The target is a putative membrane protein from Streptomyces, and the binder is a nanobody (VHH).

Target sequence: MSLSFRNSYRTLVSVAYIKRFPNCPEGWLKRGWWNIQPGATVTVDGANVSAVNRFWYFHAEATDGAVWAGPIVTCVTNNAFEWCLNRCDPPTRNEGFREFDVNGFTNFTINLTP

Starting nanobody: EVQLQASGGGLVQAGGSLRLSCAASRSLSDLHSMGWYRQAPGKQRELVASIHVFGSIKYPDSVKGRFAISRDNAENTVYLQMNSLKPEDTAVYYCNTRDLDGDDFWGQGTQVTVSS

Computed backbone of the complex, before any changes:
């Protein structure tokens, strides 16, 4: 019962994700950062990934400048954060998140490849 | 289950404007996306505009710069502002939504006719 990221890239990768979260006013929670060494897999959420909806979002960035991003933009900050979707406490930066569909699975692993 | 009520279609002269509305039976914050599609006789249905729950918007090149989608979360309604209308915009326009389980729901079509 989990969401995990595997770093199949050559440098450290930092990951943030967005999940459905009814306790937030807009129903979404964004969390960052998990720093994942090359070759490692980290579980970032211990819940059944399909329990509340199918659509999740992630952003990942490597220390060498590589990014895994998408067209879904929201603010983040450099420090660790756990924010409801519309919270943007300065200093912030806007980053693109990529949608992924967990398609009813209870566990899901994103493999970050070159 | 989502019910959609579309309105605002009609007959308009080329170069004119129309605004379509689509009211949803659920909070827009509980839906993945809302959008507008159109289908002209003899053509496949095509996307006209969509707005994702986080606010990201898509348009095809054929309407970019002329059409604008917006939403009012308090009224659970999305709008399509159509400006600089051309005869080739003549079609039946359908409101669509996708819920968070990935199911699609469609409103009844509304006819838009652009006369030369």
């Amino acid at each position: 019962m989990s969401l995990s990221f595997r770093n199949s890239y050559r440098t450290l990768v930092s990951v943030a994700y967005i999940k459905r979260f009814p306790n937030c006013p807009e129903g979404w929670l964004k969390r960052g950062w998990w720093n994942i060494q090359p070759g490692a897999t980290v579980t970032v959420d211990g819940a059944n990934v399909s329990a509340v909806n199918r659509f999740w979002y992630f952003h990942a960035e490597a220390t060498d400048g590589a990014v895994w991003a998408g067209p879904i933009v929201t603010c983040v900050t450099n420090n660790a954060f756990e924010w409801c979707l519309n919270r943007c406490d300065p200093p912030t930066r806007n980053e693109g998140f990529r949608e992924f569909d967990v398609n009813g699975f209870t566990n899901f692993t994103i493999n970050l490849t070159p | 289950e989502v019910q959609l009520q579309a309105s605002g279609g009609g007959l308009v002269q080329a170069g004119g404007s129309l605004r379509l509305s689509c009211a949803a039976s659920r909070s827009l914050s509980d839906l993945h996306s809302m959008g507008w599609y159109r289908q002209a006789p003899g053509k496949q249905r095509e996307l006209v505009a969509s707005i994702h729950v986080f606010g990201s918007i898509k348009y095809p090149d054929s309407v970019k710069g002329r059409f604008a989608i917006s939403r009012d979360n308090a009224e659970n309604t999305v709008y399509l502002q159509m400006n600089s209308l051309k005869p080739e915009d003549t079609a039946v326009y359908y409101c669509n939504t996708r819920d968070l389980d990935g199911d699609d729901f469609w409103g009844q079509g509304t006819q838009v006719t652009v006369s030369s």

The site combines the target's strand residues R20, W28, F55, Y57, I72 and E99 with its loop residues V52, N53, R54, P71 and L85. Numbering runs sequentially along each chain, with no antibody scheme. All structures and binding outcomes here are computed predictions, not measurements.

At the start, CDR1 meets target R20 through a backbone hydrogen bond from S29 and a salt bridge from D30, while its H32 rests against target F55 and hydrogen-bonds to target E99. In CDR2, H52 hydrogen-bonds to target Y57 and touches target I72, V53 leans on target W28, and F54 lies among target I18, W28, Y57, I72 and L85. In CDR3, L100 contacts target R20, W28 and N53, and both L100 and D101 make backbone hydrogen bonds with target R54.

Round 1 makes the CDR2 edit V53→I, and predicted binding is essentially unchanged. Isoleucine, one carbon larger, leans on target W28 as valine does. Nearby, binder H52 gains a hydrogen bond to target E99, while binder F54 loses touch with target I18. The starting design remains the running best.

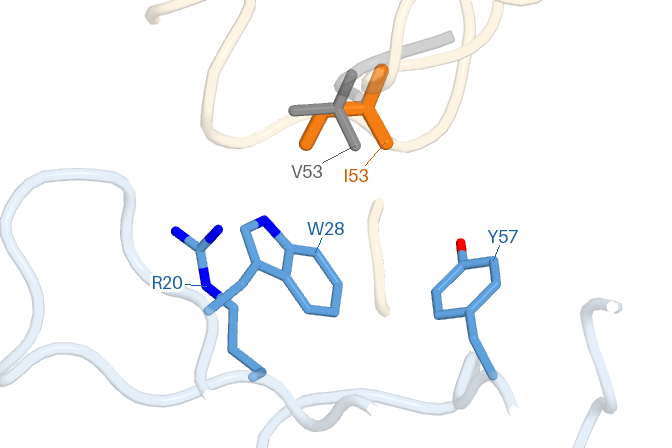
V53→I, with the old side chain in gray, the new one in orange and target R20, W28 and Y57 in blue. Here and below, any dashes link polar atoms that lie close in one sampled model; the text follows the consensus of the predictions, so the two can differ.

Round 2 tries D99→V in CDR3, which leaves predicted affinity about level. Either side chain only grazes target F55, so the lost charge has no direct partner on the target. Binder R98 settles against F55 with no evident benefit, and the edit is dropped.

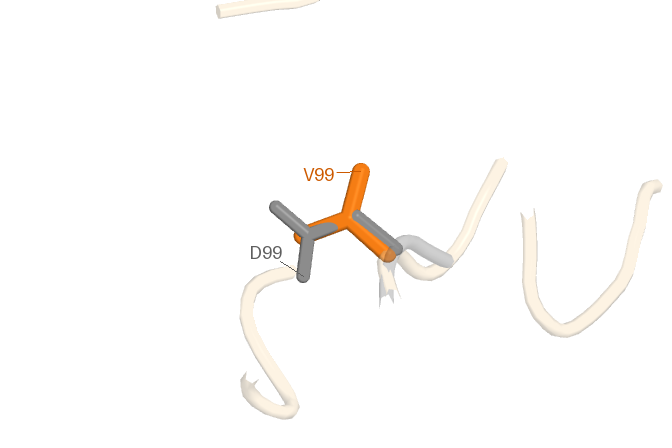
D99→V, with no target residue near enough to draw.

Round 3 combines V53→I/D101→G, and predicted affinity increases. The CDR2 contacts shift just as in round 1. In CDR3, G101 gives up the aspartate's backbone hydrogen bond to target R54 and now only brushes that residue. Since V53→I alone is neutral, the gain points to D101→G, at least alongside I53. A lost bond does not explain it, though the loop may sit more comfortably without a carboxylate here. Both edits enter the running best.

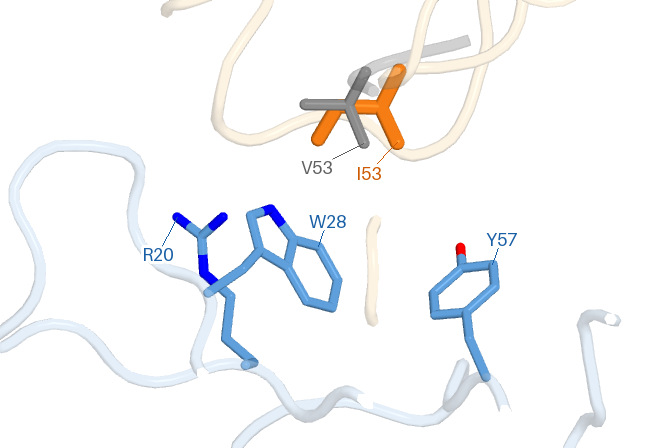
The V53→I edit beside target R20, W28 and Y57.

In round 4, S33→D in CDR1 makes no appreciable difference to predicted binding. Neither serine nor aspartate holds a lasting contact with the target, which probably explains why the charge is tolerated. The running best keeps S33.

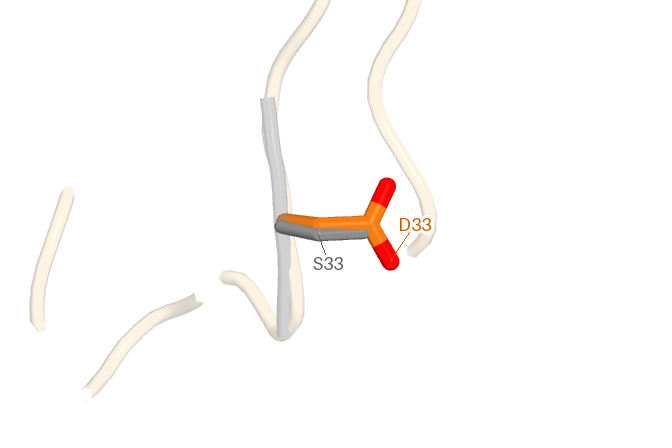
S33→D, with no target residue within drawing range.

Round 5 introduces H32→I/L100→Q, and predicted binding is greatly reduced. In CDR1, I32 touches target W28 and F55 but cannot reproduce the histidine's hydrogen bond to target E99. In CDR3, Q100 hydrogen-bonds to target R20, but loses the leucine's contacts with target W28 and N53 and its backbone bond to R54. Binder S29 and H52 also lose their bonds to target R20 and E99, respectively. New contacts, including a salt bridge from binder R98 to target E99, do not compensate. The cost cannot be divided between the edits, and neither is kept.

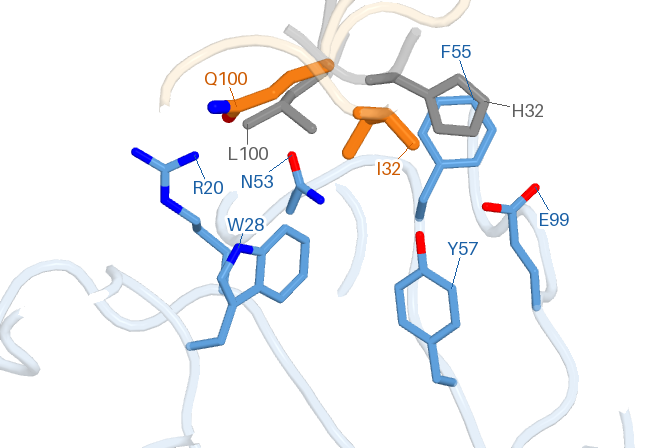
H32→I/L100→Q among target R20, W28, N53, F55, Y57 and E99.

Round 6, F54→P/S56→D in CDR2, is predicted to diminish binding sharply. Proline still reaches target I72 and L85, but no longer the aromatic W28 and Y57. Binder D56 lies against target I72, which serine only skims, bringing a charge to a hydrophobic side chain. Both the missing ring and the cost of shielding that charge from water could contribute. The pair is discarded.

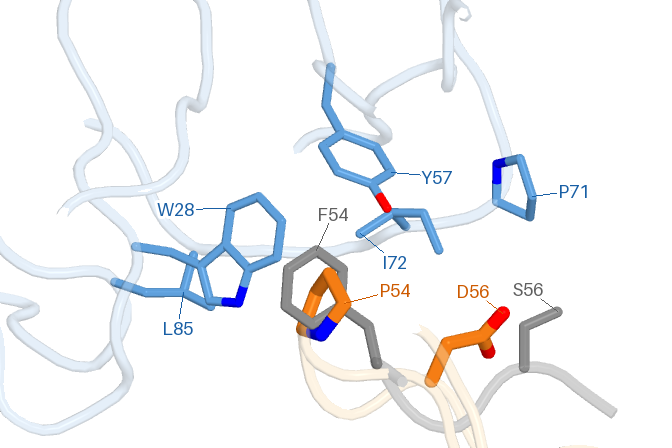
F54→P/S56→D with target W28, Y57, P71, I72 and L85.

With D99→F in round 7, predicted affinity decreases. Despite its size, phenylalanine makes only the same glancing contact with target F55, so the contacts offer no explanation. Because valine is tolerated here, bulk within CDR3 seems a likelier cause than loss of charge. Binder D99 stays.

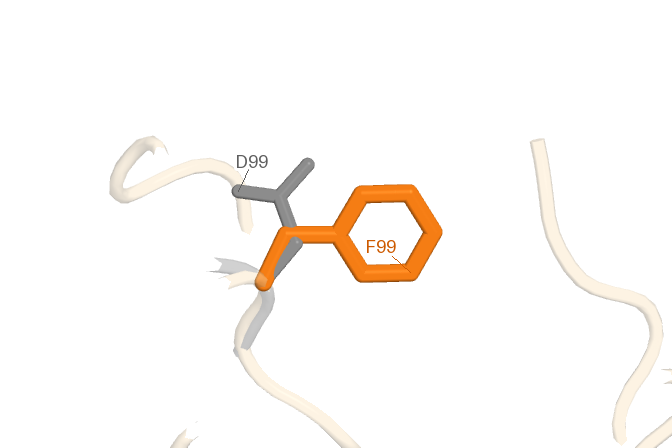
D99→F, with no target residue close enough to appear.

Round 8 tests F54→Y, and predicted binding falls steeply. The variant cannot be placed on the target reliably, so its contacts cannot be compared. Phenylalanine sits among target W28, Y57, I72 and L85, and tyrosine adds only a hydroxyl, which may find neither room nor a partner in that largely nonpolar patch. The running best retains F54.

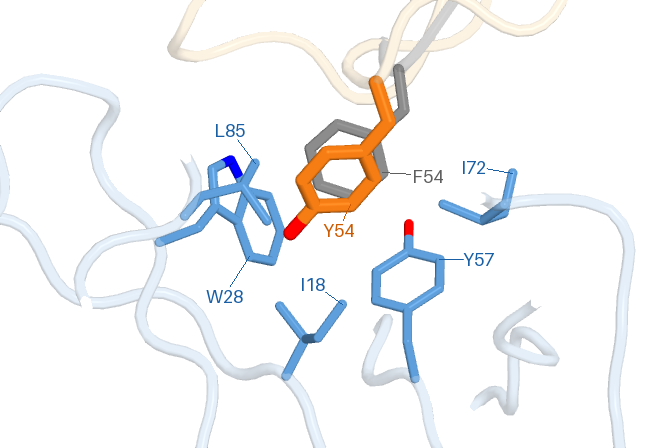
F54→Y with target I18, W28, Y57, I72 and L85.

Round 9 pairs I53→L/L100→F, and predicted binding is reduced. Binder L53 still meets target W28, and F100 keeps the leucine's contacts with target R20, W28 and N53, along with the backbone bond to R54. The partners are the same, so they do not account for the drop. A poorer fit in shape is possible at either position, and both edits are set aside.

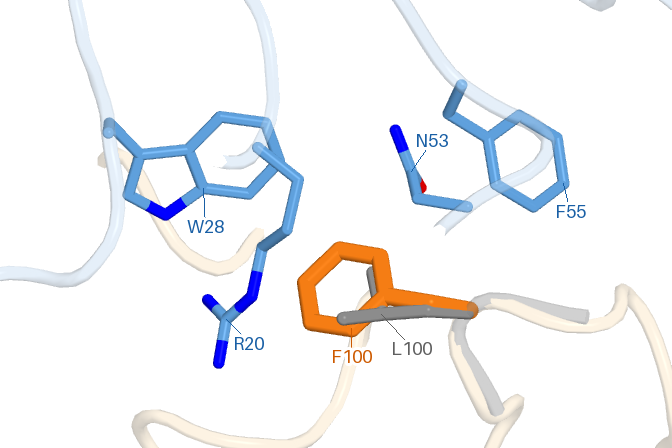
The L100→F edit beside target R20, W28, N53 and F55.

In round 10, F54→V brings a large decrease in predicted affinity. Valine touches the same target residues, W28, Y57, I72 and L85, and binder G101 gains a backbone hydrogen bond to target R54. Touching the same neighbours does not mean filling the space between them, however, and a small branched side chain probably buries much less surface than a flat ring. The edit is rejected.

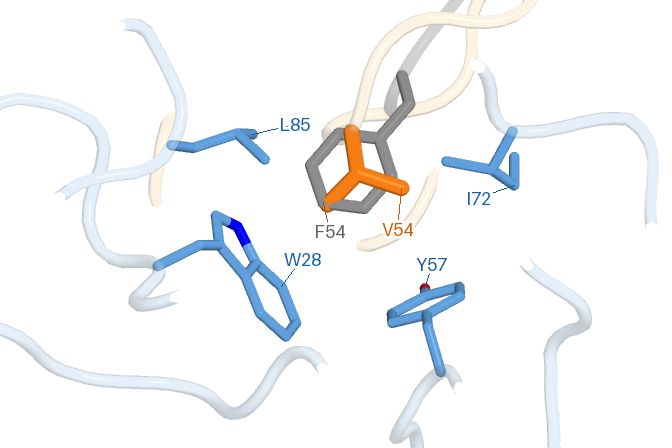
F54→V among target W28, Y57, I72 and L85.

Round 11 makes G101→S, and predicted binding holds steady. Serine, like glycine, has only a faint contact with target R54. This suggests that the gain in round 3 owes more to removing aspartate than to any flexibility unique to glycine. The running best keeps G101.

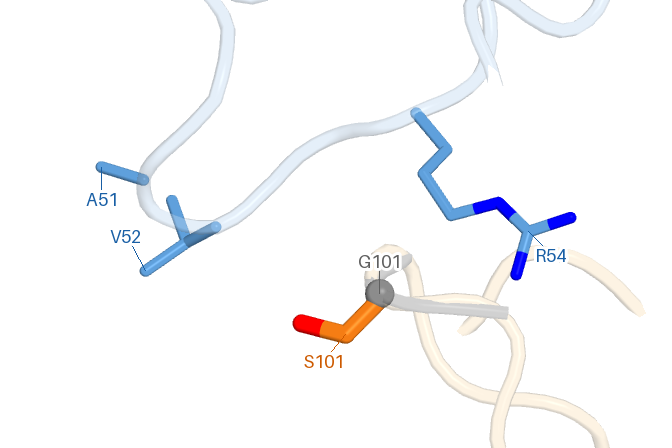
G101→S near target A51, V52 and R54.

Round 12 tries G102→V in CDR3, which is predicted to diminish binding. Valine presses against target R54 and F55, which glycine hardly reaches, but binder H52 loses its hydrogen bond to target Y57. Added bulk in one loop may shift the nanobody enough to disturb another. The edit is not carried forward.

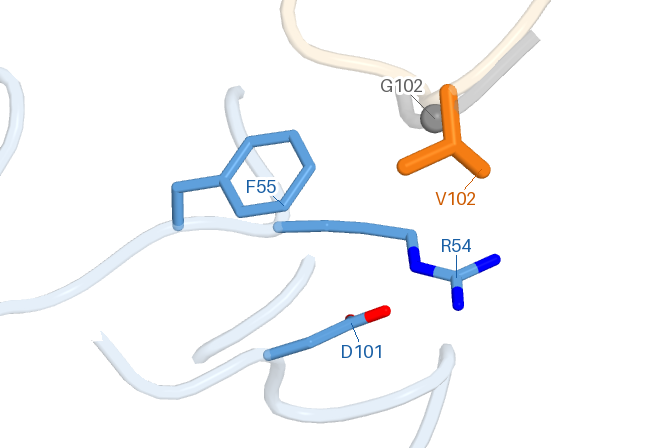
G102→V beside target R54, F55 and D101.

Round 13 applies D99→S/G102→D, and predicted affinity decreases. Binder S99 remains at the fringe of target F55. Binder D102 contacts target R54 and F55 and forms a salt bridge with R54, but it also comes close to the target's own D101. Repulsion between the acids, or crowding where glycine was, may outweigh the salt bridge, although an effect of D99→S cannot be excluded. Neither edit is kept.

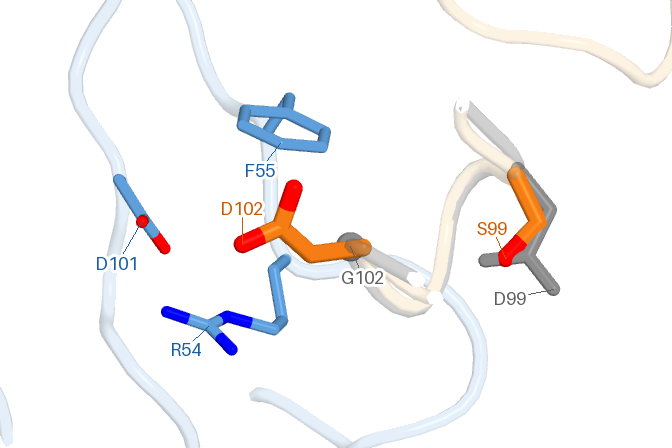
D99→S/G102→D with target R54, F55 and D101.

Round 14 takes I53→L alone, and predicted binding is about the same. Leucine rests on target W28 as isoleucine does, so this contact seems indifferent to branching. The result also points to L100→F as the likely source of the loss in round 9. The running best keeps I53.

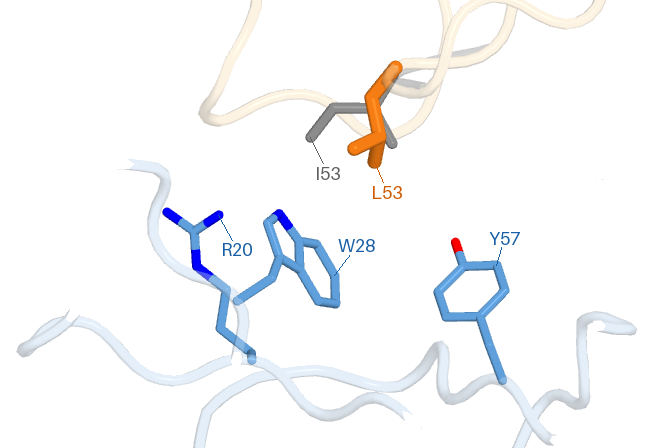
I53→L near target R20, W28 and Y57.

Round 15 makes S56→L in CDR2, which is predicted to boost binding. Where serine only skims target P71 and I72, leucine nestles against both. Those side chains are nonpolar, so leucine plausibly extends the hydrophobic contact that binder F54 already makes around target I72. L56 joins I53 and G101 in the running best.

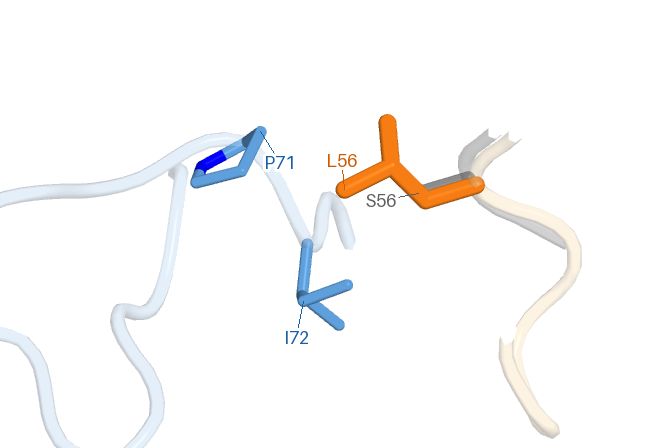
S56→L beside target P71 and I72.

In round 16, L100→V greatly reduces predicted binding. Valine preserves the contact with target N53 and the backbone-to-backbone bond with target R54, but falls short of target R20 and W28. The backbone bond is apparently not enough, and leucine's extra reach seems to supply much of this position's value. Binder L100 stays.

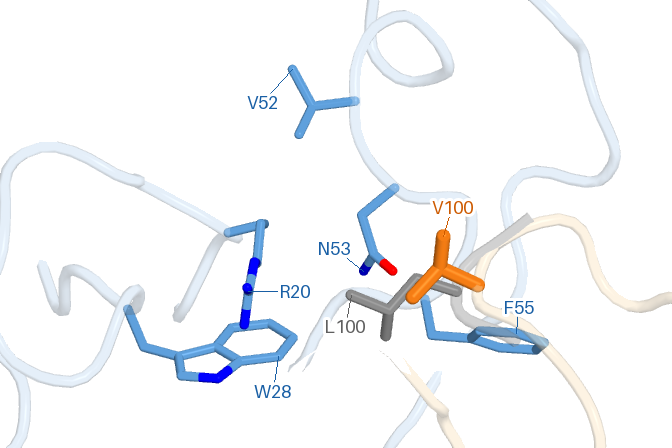
L100→V with target R20, W28, V52, N53 and F55.

Round 17 combines I53→M/L100→N, and predicted affinity drops sharply. Methionine maintains the contact with target W28. The polar N100 holds on to target N53 and the R54 backbone but lets go of R20 and W28, and binder S29 loses its backbone bond to target R20. The resemblance to round 16 makes position 100 a suspect, though neither edit is tested alone. Both are dropped.

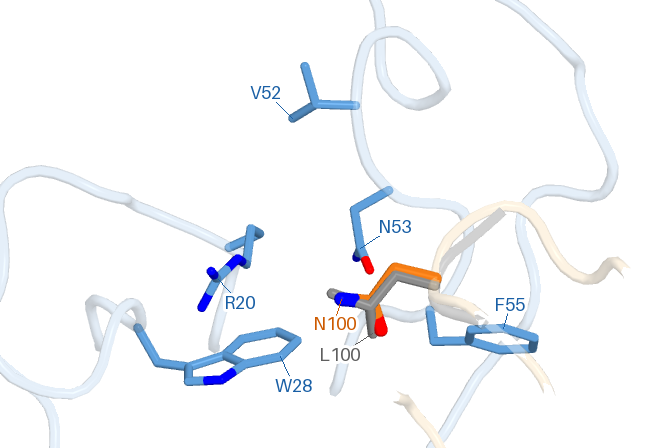
The L100→N edit with target R20, W28, V52, N53 and F55.

Round 18 tests F54→P by itself, and predicted binding is much reduced. Proline touches target Y57, I72 and L85 but loses W28. Binder H52 also comes away from target Y57 and loses its hydrogen bonds to both Y57 and E99, while binder G101 gains a backbone bond to target R54. Proline removes the aromatic ring and may also distort CDR2. It could by itself account for a loss like that in round 6, and it is rejected.

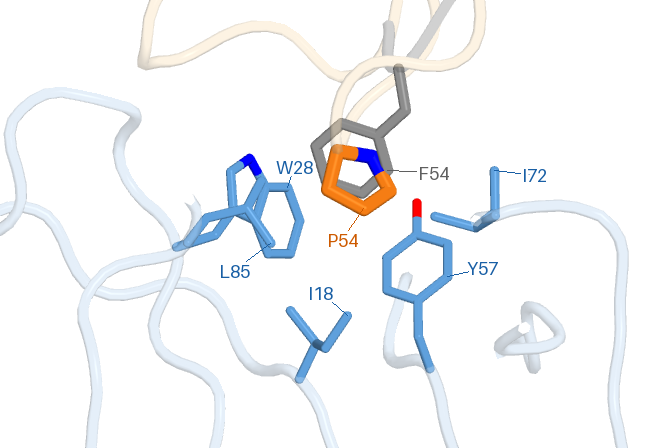
F54→P among target I18, W28, Y57, I72 and L85.

The best design overall is the one from round 15, carrying V53→I/S56→L/D101→G. Its predicted binding is greatly improved over the start, and its interface is modelled with confidence.

Final nanobody: EVQLQASGGGLVQAGGSLRLSCAASRSLSDLHSMGWYRQAPGKQRELVASIHIFGLIKYPDSVKGRFAISRDNAENTVYLQMNSLKPEDTAVYYCNTRDLGGDDFWGQGTQVTVSS

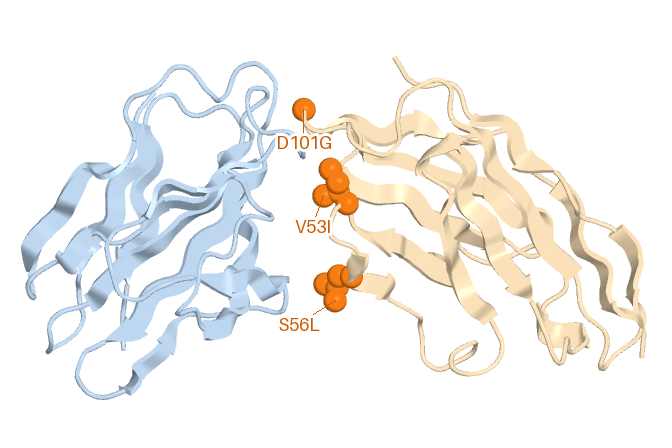
The whole final complex, with the target in pale blue, the binder in pale orange and the side chains that differ from the start as orange spheres.

Against this target, the predictions favor a binder anchored by F54 and L100. Position 54 wants phenylalanine against target W28, Y57, I72 and L85, with tyrosine, valine and proline all faring far worse. Position 100 wants leucine, which reaches target R20, W28 and N53 while bonding to the R54 backbone. Valine appears too short, and designs with phenylalanine, glutamine or asparagine there also lose ground, each alongside a second edit.

Around these anchors, the predictions favor leucine at binder position 56 to cover target P71 and I72, an aliphatic side chain at 53 against target W28, and a small, uncharged glycine or serine at 101. The best design also retains the polar links from binder S29 and D30 to target R20, from H32 to target E99, and from H52 to target Y57 and E99, although no round edits any of these residues alone. Binder positions 33 and 99 offer no gain among the edits tried, and phenylalanine at 99 is best avoided. Position 102 is best left as glycine, since both designs that add contacts there, even a salt bridge, have lower predicted affinity.